Client: What surface does my nanobody cover on its target, the adenylate kinase isoenzyme 6 homolog from Trichuris?

Target: MVRRSKPNFLIAGTPGTGKTTVCNRVVQLAPLELINLSNLAREHGFLKEFDDTFQCPVVDEDKLFSYVEKKLLQGNCIVDYHACDIFTPRTIDAVFVLRCDTEILYDRLVSRGYGPTKLQSNMECEIFDSLLEEAMNAFPHDHVFALKNNNEQDVEVNAKLIVSQYRSWKQPDDKRCSKKAGLCSSSE

Starting nanobody: QVQLQESGGGLVQPGGSLRLSCAASGRDLSSIRDGWFRQAPGKGREFVASIRRRTGRTDYTDSVKGRFTISRDNAKNTMYLQMNNLKPEDTATYYCARSVRSGGRGLPSFYYHWGQGTQVTVSS

Here is the predicted structure of the unmutated complex.
């Protein structure tokens, strides 16, 4: 079992819910290493053919996550990515799923220039709670946090919450020994 | 270009079992998730189950949990849906599908490659 001195957090959510903005604020307040998966994929060329339907490149997940998992083993990361079910509880200690009111999200995606297909699919994703449900299926429920992120005040509140979780984080006890359990007191 | 072909459908009595197969031909380097959907007459396509290729993580709609099992044989490039304790409400055309996008686990609009469908009828 690999022990990390510091946690790894995932900030997930539908595109347009403010993941990058929250992550940027968190790293101003705490010394977490920011991993923006979309940027990494572009910078390292972990991309495949272009998806004409969604107007974005297809990510080479095997290359991207093999690279990222190496960094996650060291701990102290905050990961910016929309999806969570590619990760496991072995490498991600908590998932923060950003949520945005549909009227606000719609306006943001239109302003990004999303075409009708991409806009509709992302709105469906948020309306039907698809990413929150992914997180609840992939991680223990007490490690998943749903956070409203509609405006700049929400960004500040959410960033401070995430930093609070970071500063108070304690590693789970080792199955072989727990200092508080007394079963291993003679050896520790 | 990948092409998907379902097989294993048929007529079965309530309480019975079927195993659906979805064989893929052609090269598919981009797909990240395999899924099963079903469509009863007069309804839209309903999510049944999915499996994430990298992690093997499975997901199921509530009405099939504990009865259906999705699995994948990577060497044969084939996905399976084992359906046990079948009920009349499971009657539908079953489609296998593949997605190249994260984030849309149960949404048909995130699946780009679809099979032709196989009929499952659960009747006395």
């Amino acid at each position: 079992m690999v022990r990390r001195s510091k946690p790894n957090f995932l900030i997930a959510g539908t595109p347009g819910t403010g993941k990058t903005t929250v992550c940027n604020r968190v790293v101003q307040l705490a010394p977490l290493e920011l991993i923006n998966l979309s940027n990494l994929a572009r910078e390292h060329g972990f991309l495949k053919e272009f998806d004409d339907t969604f107007q974005c490149p297809v990510v080479d997940e095997d290359k991207l996550f093999s690279y990222v998992e190496k960094k996650l083993l060291q701990g102290n990361c905050i990961v910016d990515y929309h999806a969570c079910d590619i990760f496991t509880p072995r490498t991600i200690d908590a998932v923060f799923v950003l949520r945005c009111d549909t009227e606000i999200l719609y306006d943001r995606l239109v302003s990004r220039g999303y075409g009708p297909t991409k806009l509709q699919s992302n709105m469906e994703c948020e309306i039907f709670d698809s990413l929150l449900e992914e997180a609840m299926n992939a991680f223990p429920h007490d490690h998943v946090f749903a956070l409203k992120n509609n405006n700049e005040q929400d960004v500040e509140v959410n960033a401070k919450l995430i930093v609070s979780q970071y500063r108070s984080w304690k590693q789970p006890d080792d199955k072989r020994c727990s200092k508080k359990a007394g079963l291993c007191s003679s050896s520790e | 270009q990948v092409q998907l072909q379902e097989s294993g459908g048929g007529l079965v009595q309530p309480g019975g079992s079927l195993r659906l197969s979805c064989a893929a031909s052609g090269r598919d380097l981009s797909s990240i998730r395999d899924g099963w959907f079903r469509q009863a007459p007069g309804k839209g396509r309903e999510f049944v189950a999915s499996i994430r290729r990298r992690t093997g993580r499975t997901d199921y709609t509530d009405s099939v949990k504990g009865r259906f099992t999705i699995s994948r044989d990577n060497a044969k490039n084939t996905m399976y849906l084992q359906m046990n304790n079948l009920k009349p409400e499971d009657t539908a055309t079953y489609y296998c599908a593949r997605s190249v996008r994260s984030g849309g686990r149960g949404l048909p609009s995130f699946y780009y490659h679809w099979g032709q469908g196989t009929q499952v009828t659960v009747s006395s």

Consultant: It covers helices, strands and loops rich in acidic residues, including the target's E49, E61, D62, D85, E124 and E133, interspersed with hydrophobic ones such as F54, I86 and F128. Numbering is sequential along each chain, with no antibody scheme. All structures and binding changes here are computed, not measured. Each mutant is made from, and compared with, the best design so far.

Client: Is S30F with L107F bad news for binding?

Consultant: Yes, very bad news in the prediction. In the starting binder, CDR1's S30 hydrogen-bonds to the target's E49, and CDR3's L107 rests against the target's E124, C125 and F128. The mutant has no reliable modelled pose, so either bulky ring could be responsible.

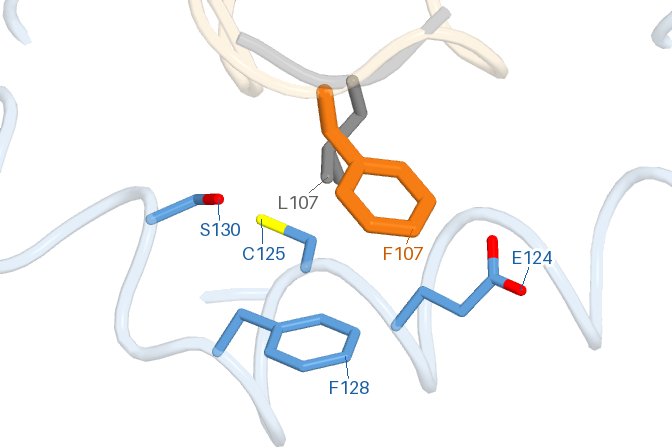
L107F near the target's E124, C125, F128 and S130, with the old side chain gray, the new one orange and target residues blue. Each close-up shows one of several predicted models, with close polar atoms joined by dashes; some don't hold up in repeat predictions, and the text doesn't count them.

Client: I'm worried S102N with S109G might wreck binding. Should I be?

Consultant: No, predicted binding stays about the same. In CDR3, asparagine keeps serine 102's hydrogen bond to the target's E61 and adds one to Y81, while glycine 109 gives up a bond to the target's E124. Gain and loss may cancel, and neither mutation is kept.

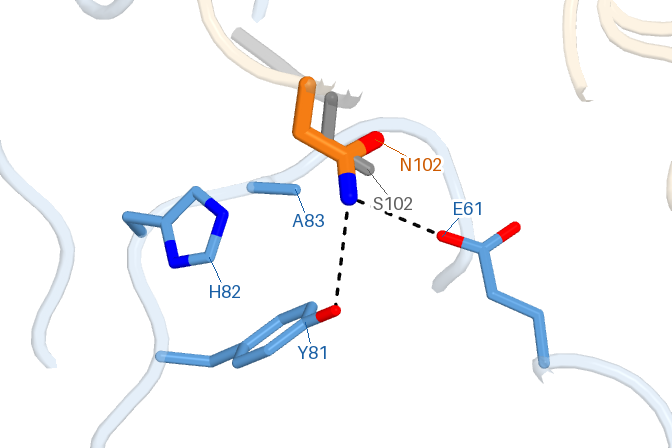
S102N beside the target's E61, Y81, H82 and A83.

Client: How does T55Y with R101L fare?

Consultant: It fares worse in the prediction. In CDR2, tyrosine extends threonine's contact with the target's I86 to F87 and T88. In CDR3, however, leucine loses arginine's packing against the target's F54, which may outweigh that gain.

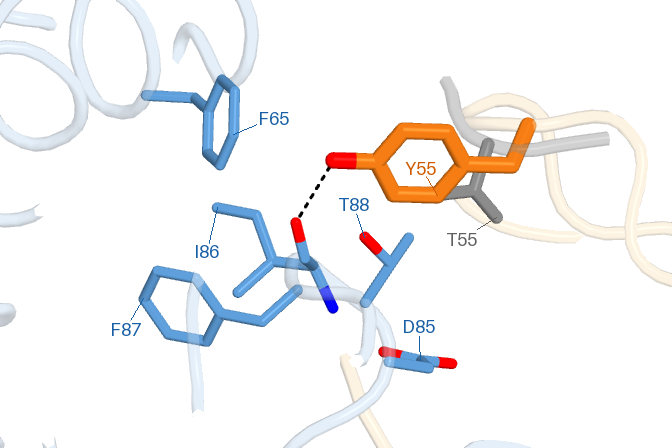
T55Y with the target's F65, D85, I86, F87 and T88.

Client: Should I32V with R101S be considered a gain-of-binding mutant?

Consultant: No, it is predicted to lose binding. Valine in CDR1 still touches the target's E61, as isoleucine does, but serine 101 makes no lasting contact, and the binder's L107 slips off the target's F128. Shortening residue 101 is again a suspect, though not isolated.

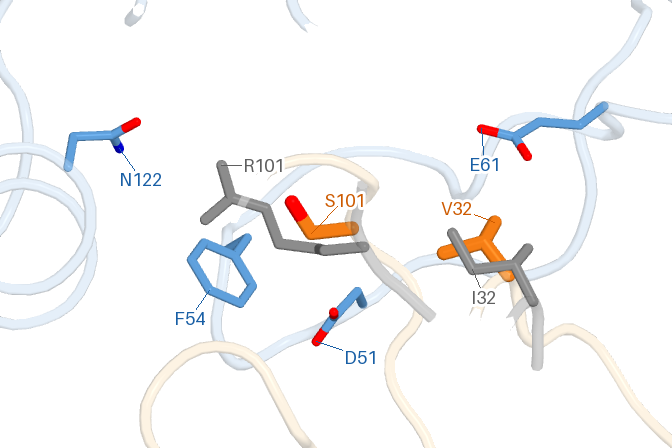
R101S and I32V with the target's D51, F54, E61 and N122.

Client: Does S30K with I32K make the binder less effective?

Consultant: Yes, it is expected to be less effective. Lysine 30 turns a hydrogen bond with the target's E49 into a salt bridge, and lysine 32 stays against the target's E61 while bonding to V59's backbone. But the binder's residues 30 and 100 both leave the target's V58, and its R57 stops packing against the target's D85. Complementary charge apparently cannot repay the lost packing.

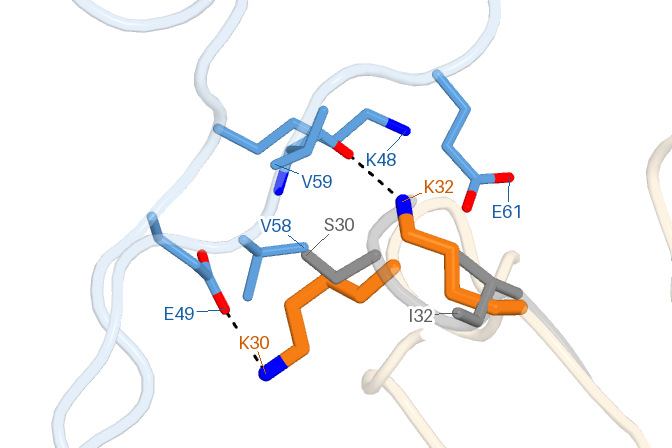
S30K and I32K with the target's K48, E49, V58, V59 and E61.

Client: Is it true that R33K with R101K leaves binding unaffected?

Consultant: Yes, essentially, as modelled. Lysine 33 in CDR1 preserves the salt bridge to the target's D85, and lysine 101 still lies against the target's F54. Long, positive side chains seem interchangeable here, and the starting design stays.

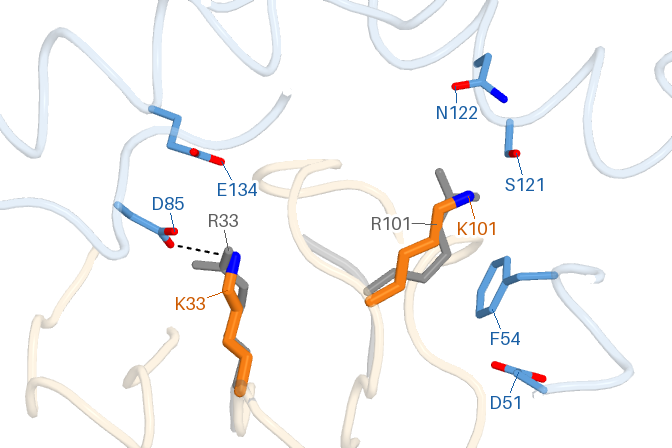
R101K and R33K with the target's D51, F54, D85, S121, N122 and E134.

Client: Is G106Y bad news?

Consultant: Yes, predicted binding falls. This CDR3 glycine has no stable contact, whereas tyrosine hydrogen-bonds to the target's S130 and F128 backbone. Meanwhile the binder's L107 loses the target's C125, and its R57 loses packing on the target's D85. In this setting, the ring may displace useful neighbours.

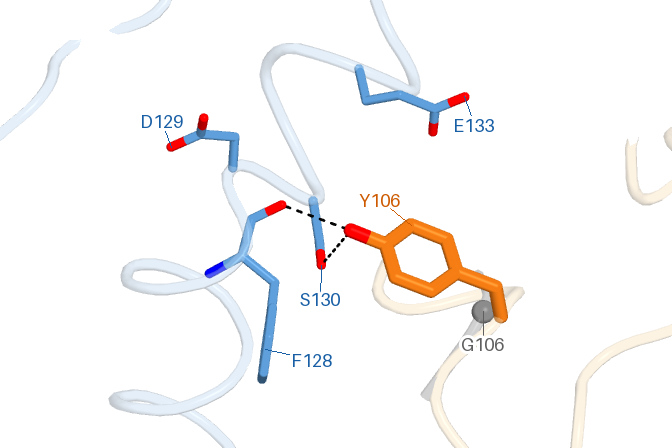
G106Y near the target's F128, D129, S130 and E133.

Client: Should I worry about L29A with S102R?

Consultant: Yes, binding is predicted to worsen sharply. Beforehand, the backbone of CDR1's L29 bonds to the target's K48, and the binder's S102 to the target's E61. Afterwards no pose is trustworthy, so contacts cannot explain the drop.

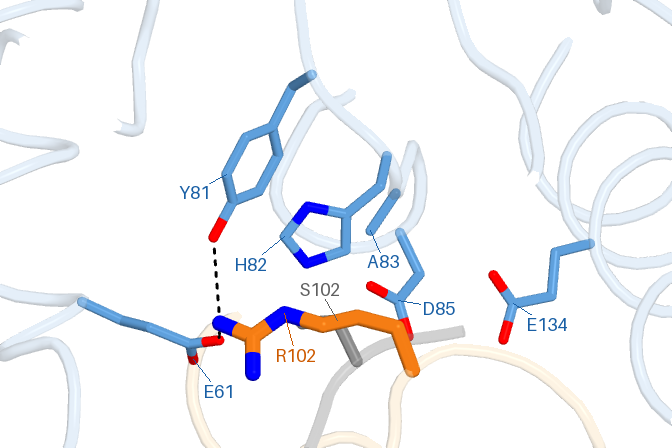
S102R with the target's E61, Y81, H82, A83, D85 and E134.

Client: How does L107S with S109G compare?

Consultant: It fares far worse in the prediction. Serine 107 trades leucine's packing for a hydrogen bond to the target's S130, and glycine 109 swaps the bond to the target's E124 for a backbone bond to S121. S109G also appears in a neutral mutant, so losing leucine is the likelier cause.

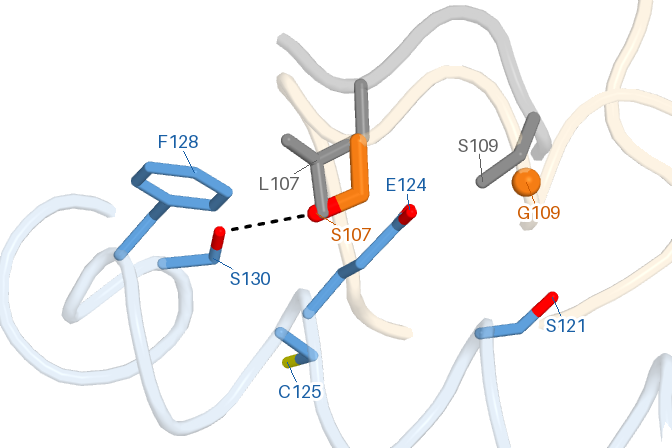
L107S and S109G with the target's S121, E124, C125, F128 and S130.

Client: Does L107N alone count as a gain?

Consultant: No, it is a large predicted loss. Asparagine is about leucine's size but polar, and it only grazes the target's E124, leaving C125 and F128. This single mutation suggests that the patch needs hydrophobic packing.

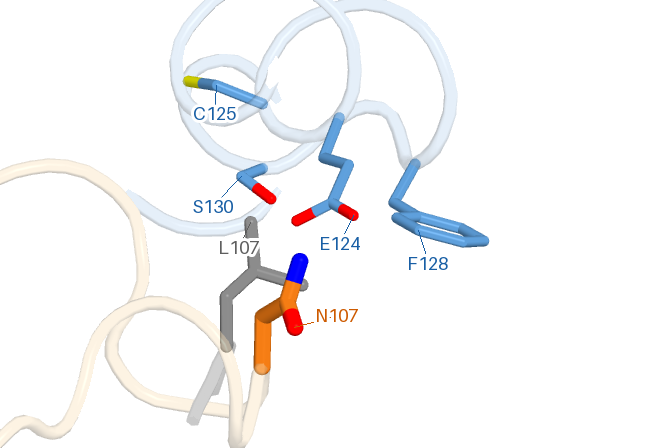
L107N beside the target's E124, C125, F128 and S130.

Client: Does G103F render the binder less effective?

Consultant: No, it is predicted to be more effective. Glycine in CDR3 only skims the target, while phenylalanine nestles against the target's P15, H82, C125 and L131, probably filling a largely hydrophobic hollow. The binder's S102 switches its hydrogen bond from the target's E61 to H82. This becomes the best design so far.

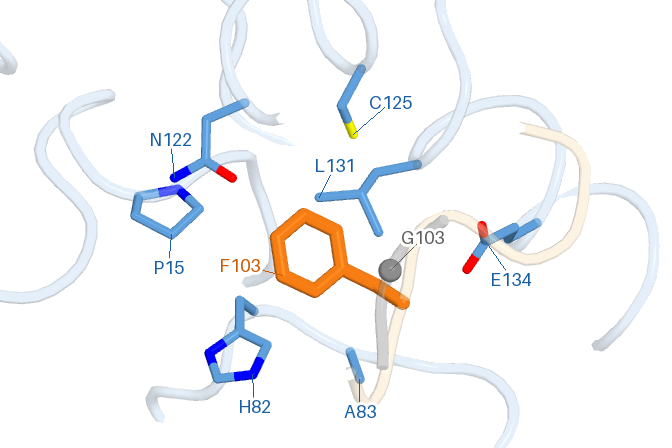
G103F among the target's P15, H82, A83, N122, C125, L131 and E134.

Client: Would R33Y with G106Y leave binding unchanged?

Consultant: No, predicted binding rises, and both are carried forward. Tyrosine 33 replaces the salt bridge to the target's D85 with a hydrogen bond and packing, while the binder's R105 gains a bridge to that aspartate. Tyrosine 106, unlike the uninvolved glycine, lies against the target's E133 and E134 and bonds to N137. G106Y alone is unfavorable in the starting design, so either F103 or Y33 may change how it fits, or R33Y may supply the gain.

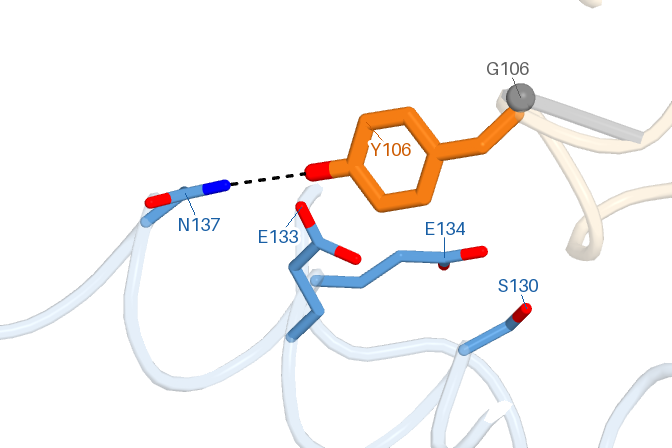
G106Y with the target's S130, E133, E134 and N137.

Client: Is R54I with G104R bad news?

Consultant: Yes, the predicted loss is large. CDR2's R54 ordinarily forms a salt bridge with the target's D62 and packs against E61, F65 and I86, while CDR3's G104 bonds through its backbone to the target's E134. The mutant has no dependable pose; lost charge or crowding could explain that.

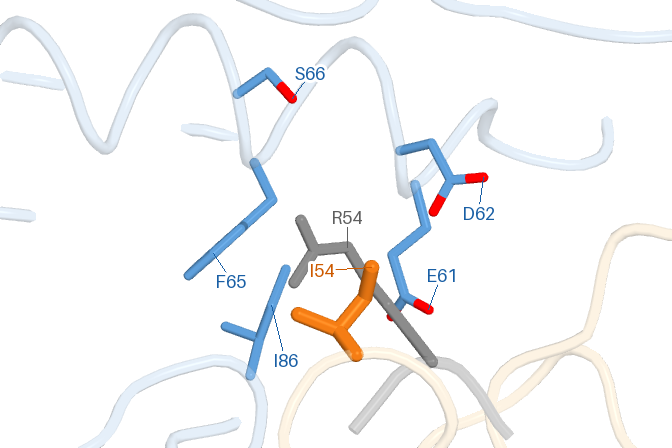
R54I with the target's E61, D62, F65, S66 and I86.

Client: Might R57Y with R101V wreck binding?

Consultant: Yes, it is predicted to weaken greatly. In CDR2, tyrosine keeps arginine's packing on the target's D85 and A138, but exchanges bonds to the D85 and F87 backbone for one to N137's. Valine 101 loses both the target's F54 and a hydrogen bond to N122. Either mutation could matter.

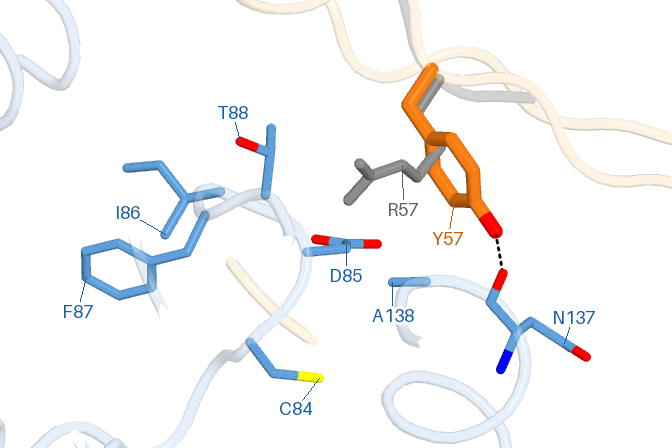
R57Y with the target's C84, D85, I86, F87, T88, N137 and A138.

Client: How does G104R with S109Q fare?

Consultant: Far worse in the prediction, with no convincing pose. Before mutation, the binder's G104 bonds to the target's E134, and its S109 to the target's E124. Both mutants containing G104R behave this way, suggesting little room at 104, though neither isolates it.

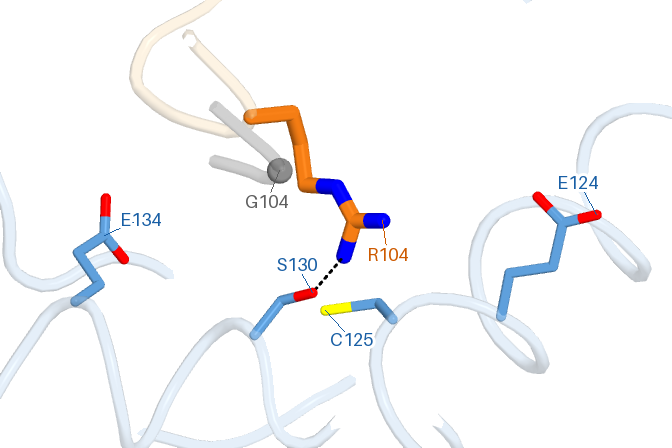
G104R near the target's E124, C125, S130 and E134.

Client: Is R52V with Y112K a gain-of-binding mutant?

Consultant: Yes, it gains predicted binding, and both are kept. Valine in CDR2 still packs against the target's D85 but surrenders arginine's salt bridges to E61 and D85. In CDR3, lysine replaces tyrosine's packing on the target's T53 and F54 with a salt bridge to D51. Charge may be better placed there, but the contributions cannot be separated.

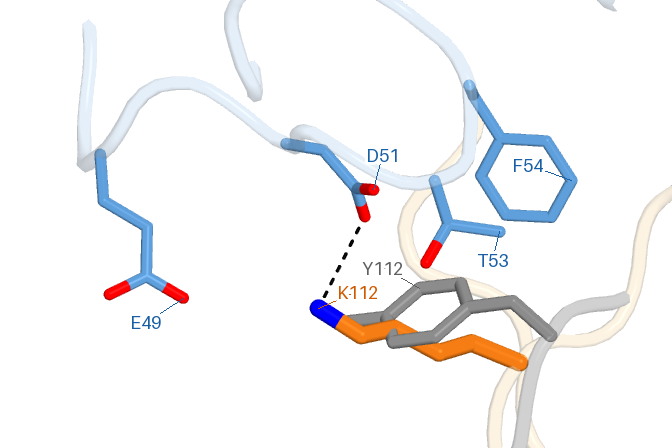
Y112K with the target's E49, D51, T53 and F54.

Client: Does Y33R with F103G make the binder less effective?

Consultant: Yes, much less, as modelled. Arginine 33 regains its salt bridge to the target's D85 in place of tyrosine's bond and packing, while glycine 103 vacates the target's hydrophobic hollow. That fits the benefit of G103F alone, though both reversals may contribute.

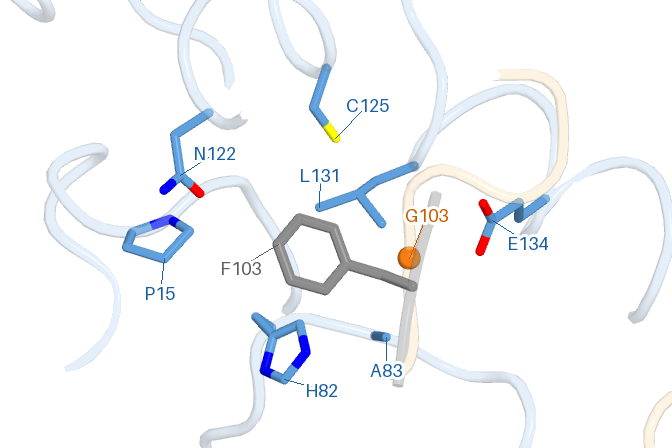
F103G among the target's P15, H82, A83, N122, C125, L131 and E134.

Client: Which design is best overall?

Consultant: The one carrying R33Y, R52V, G103F, G106Y and Y112K. It is predicted to bind far better than the start, with a confidently modelled interface.

Final nanobody: QVQLQESGGGLVQPGGSLRLSCAASGRDLSSIYDGWFRQAPGKGREFVASIVRRTGRTDYTDSVKGRFTISRDNAKNTMYLQMNNLKPEDTATYYCARSVRSFGRYLPSFYKHWGQGTQVTVSS

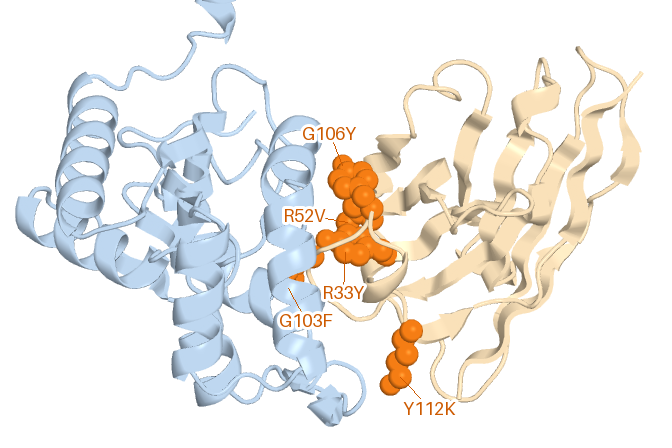
The final complex, with the target pale blue, the binder pale orange and side chains that differ from the start as orange spheres.

Client: What does this target want from a binder?

Consultant: The predictions most clearly favor hydrophobic packing from CDR3: phenylalanine at 103 against the target's P15, H82, C125 and L131, and leucine at 107 against its E124, C125 and F128.

With less certainty, they favor a long, positive side chain at binder position 101 against the target's F54, arginines at 54 and 57 around the target's I86 and D85, and glycine at 104. Two pairs are favored only as pairs: tyrosines at 33 and 106, with F103 present, and valine 52 with lysine 112.

They argue against polar residues at 107, shortening 101, and probably bulk at 104. Although this surface is acidic, added positive charge or extra hydrogen bonds tend not to help predicted binding when existing packing is lost.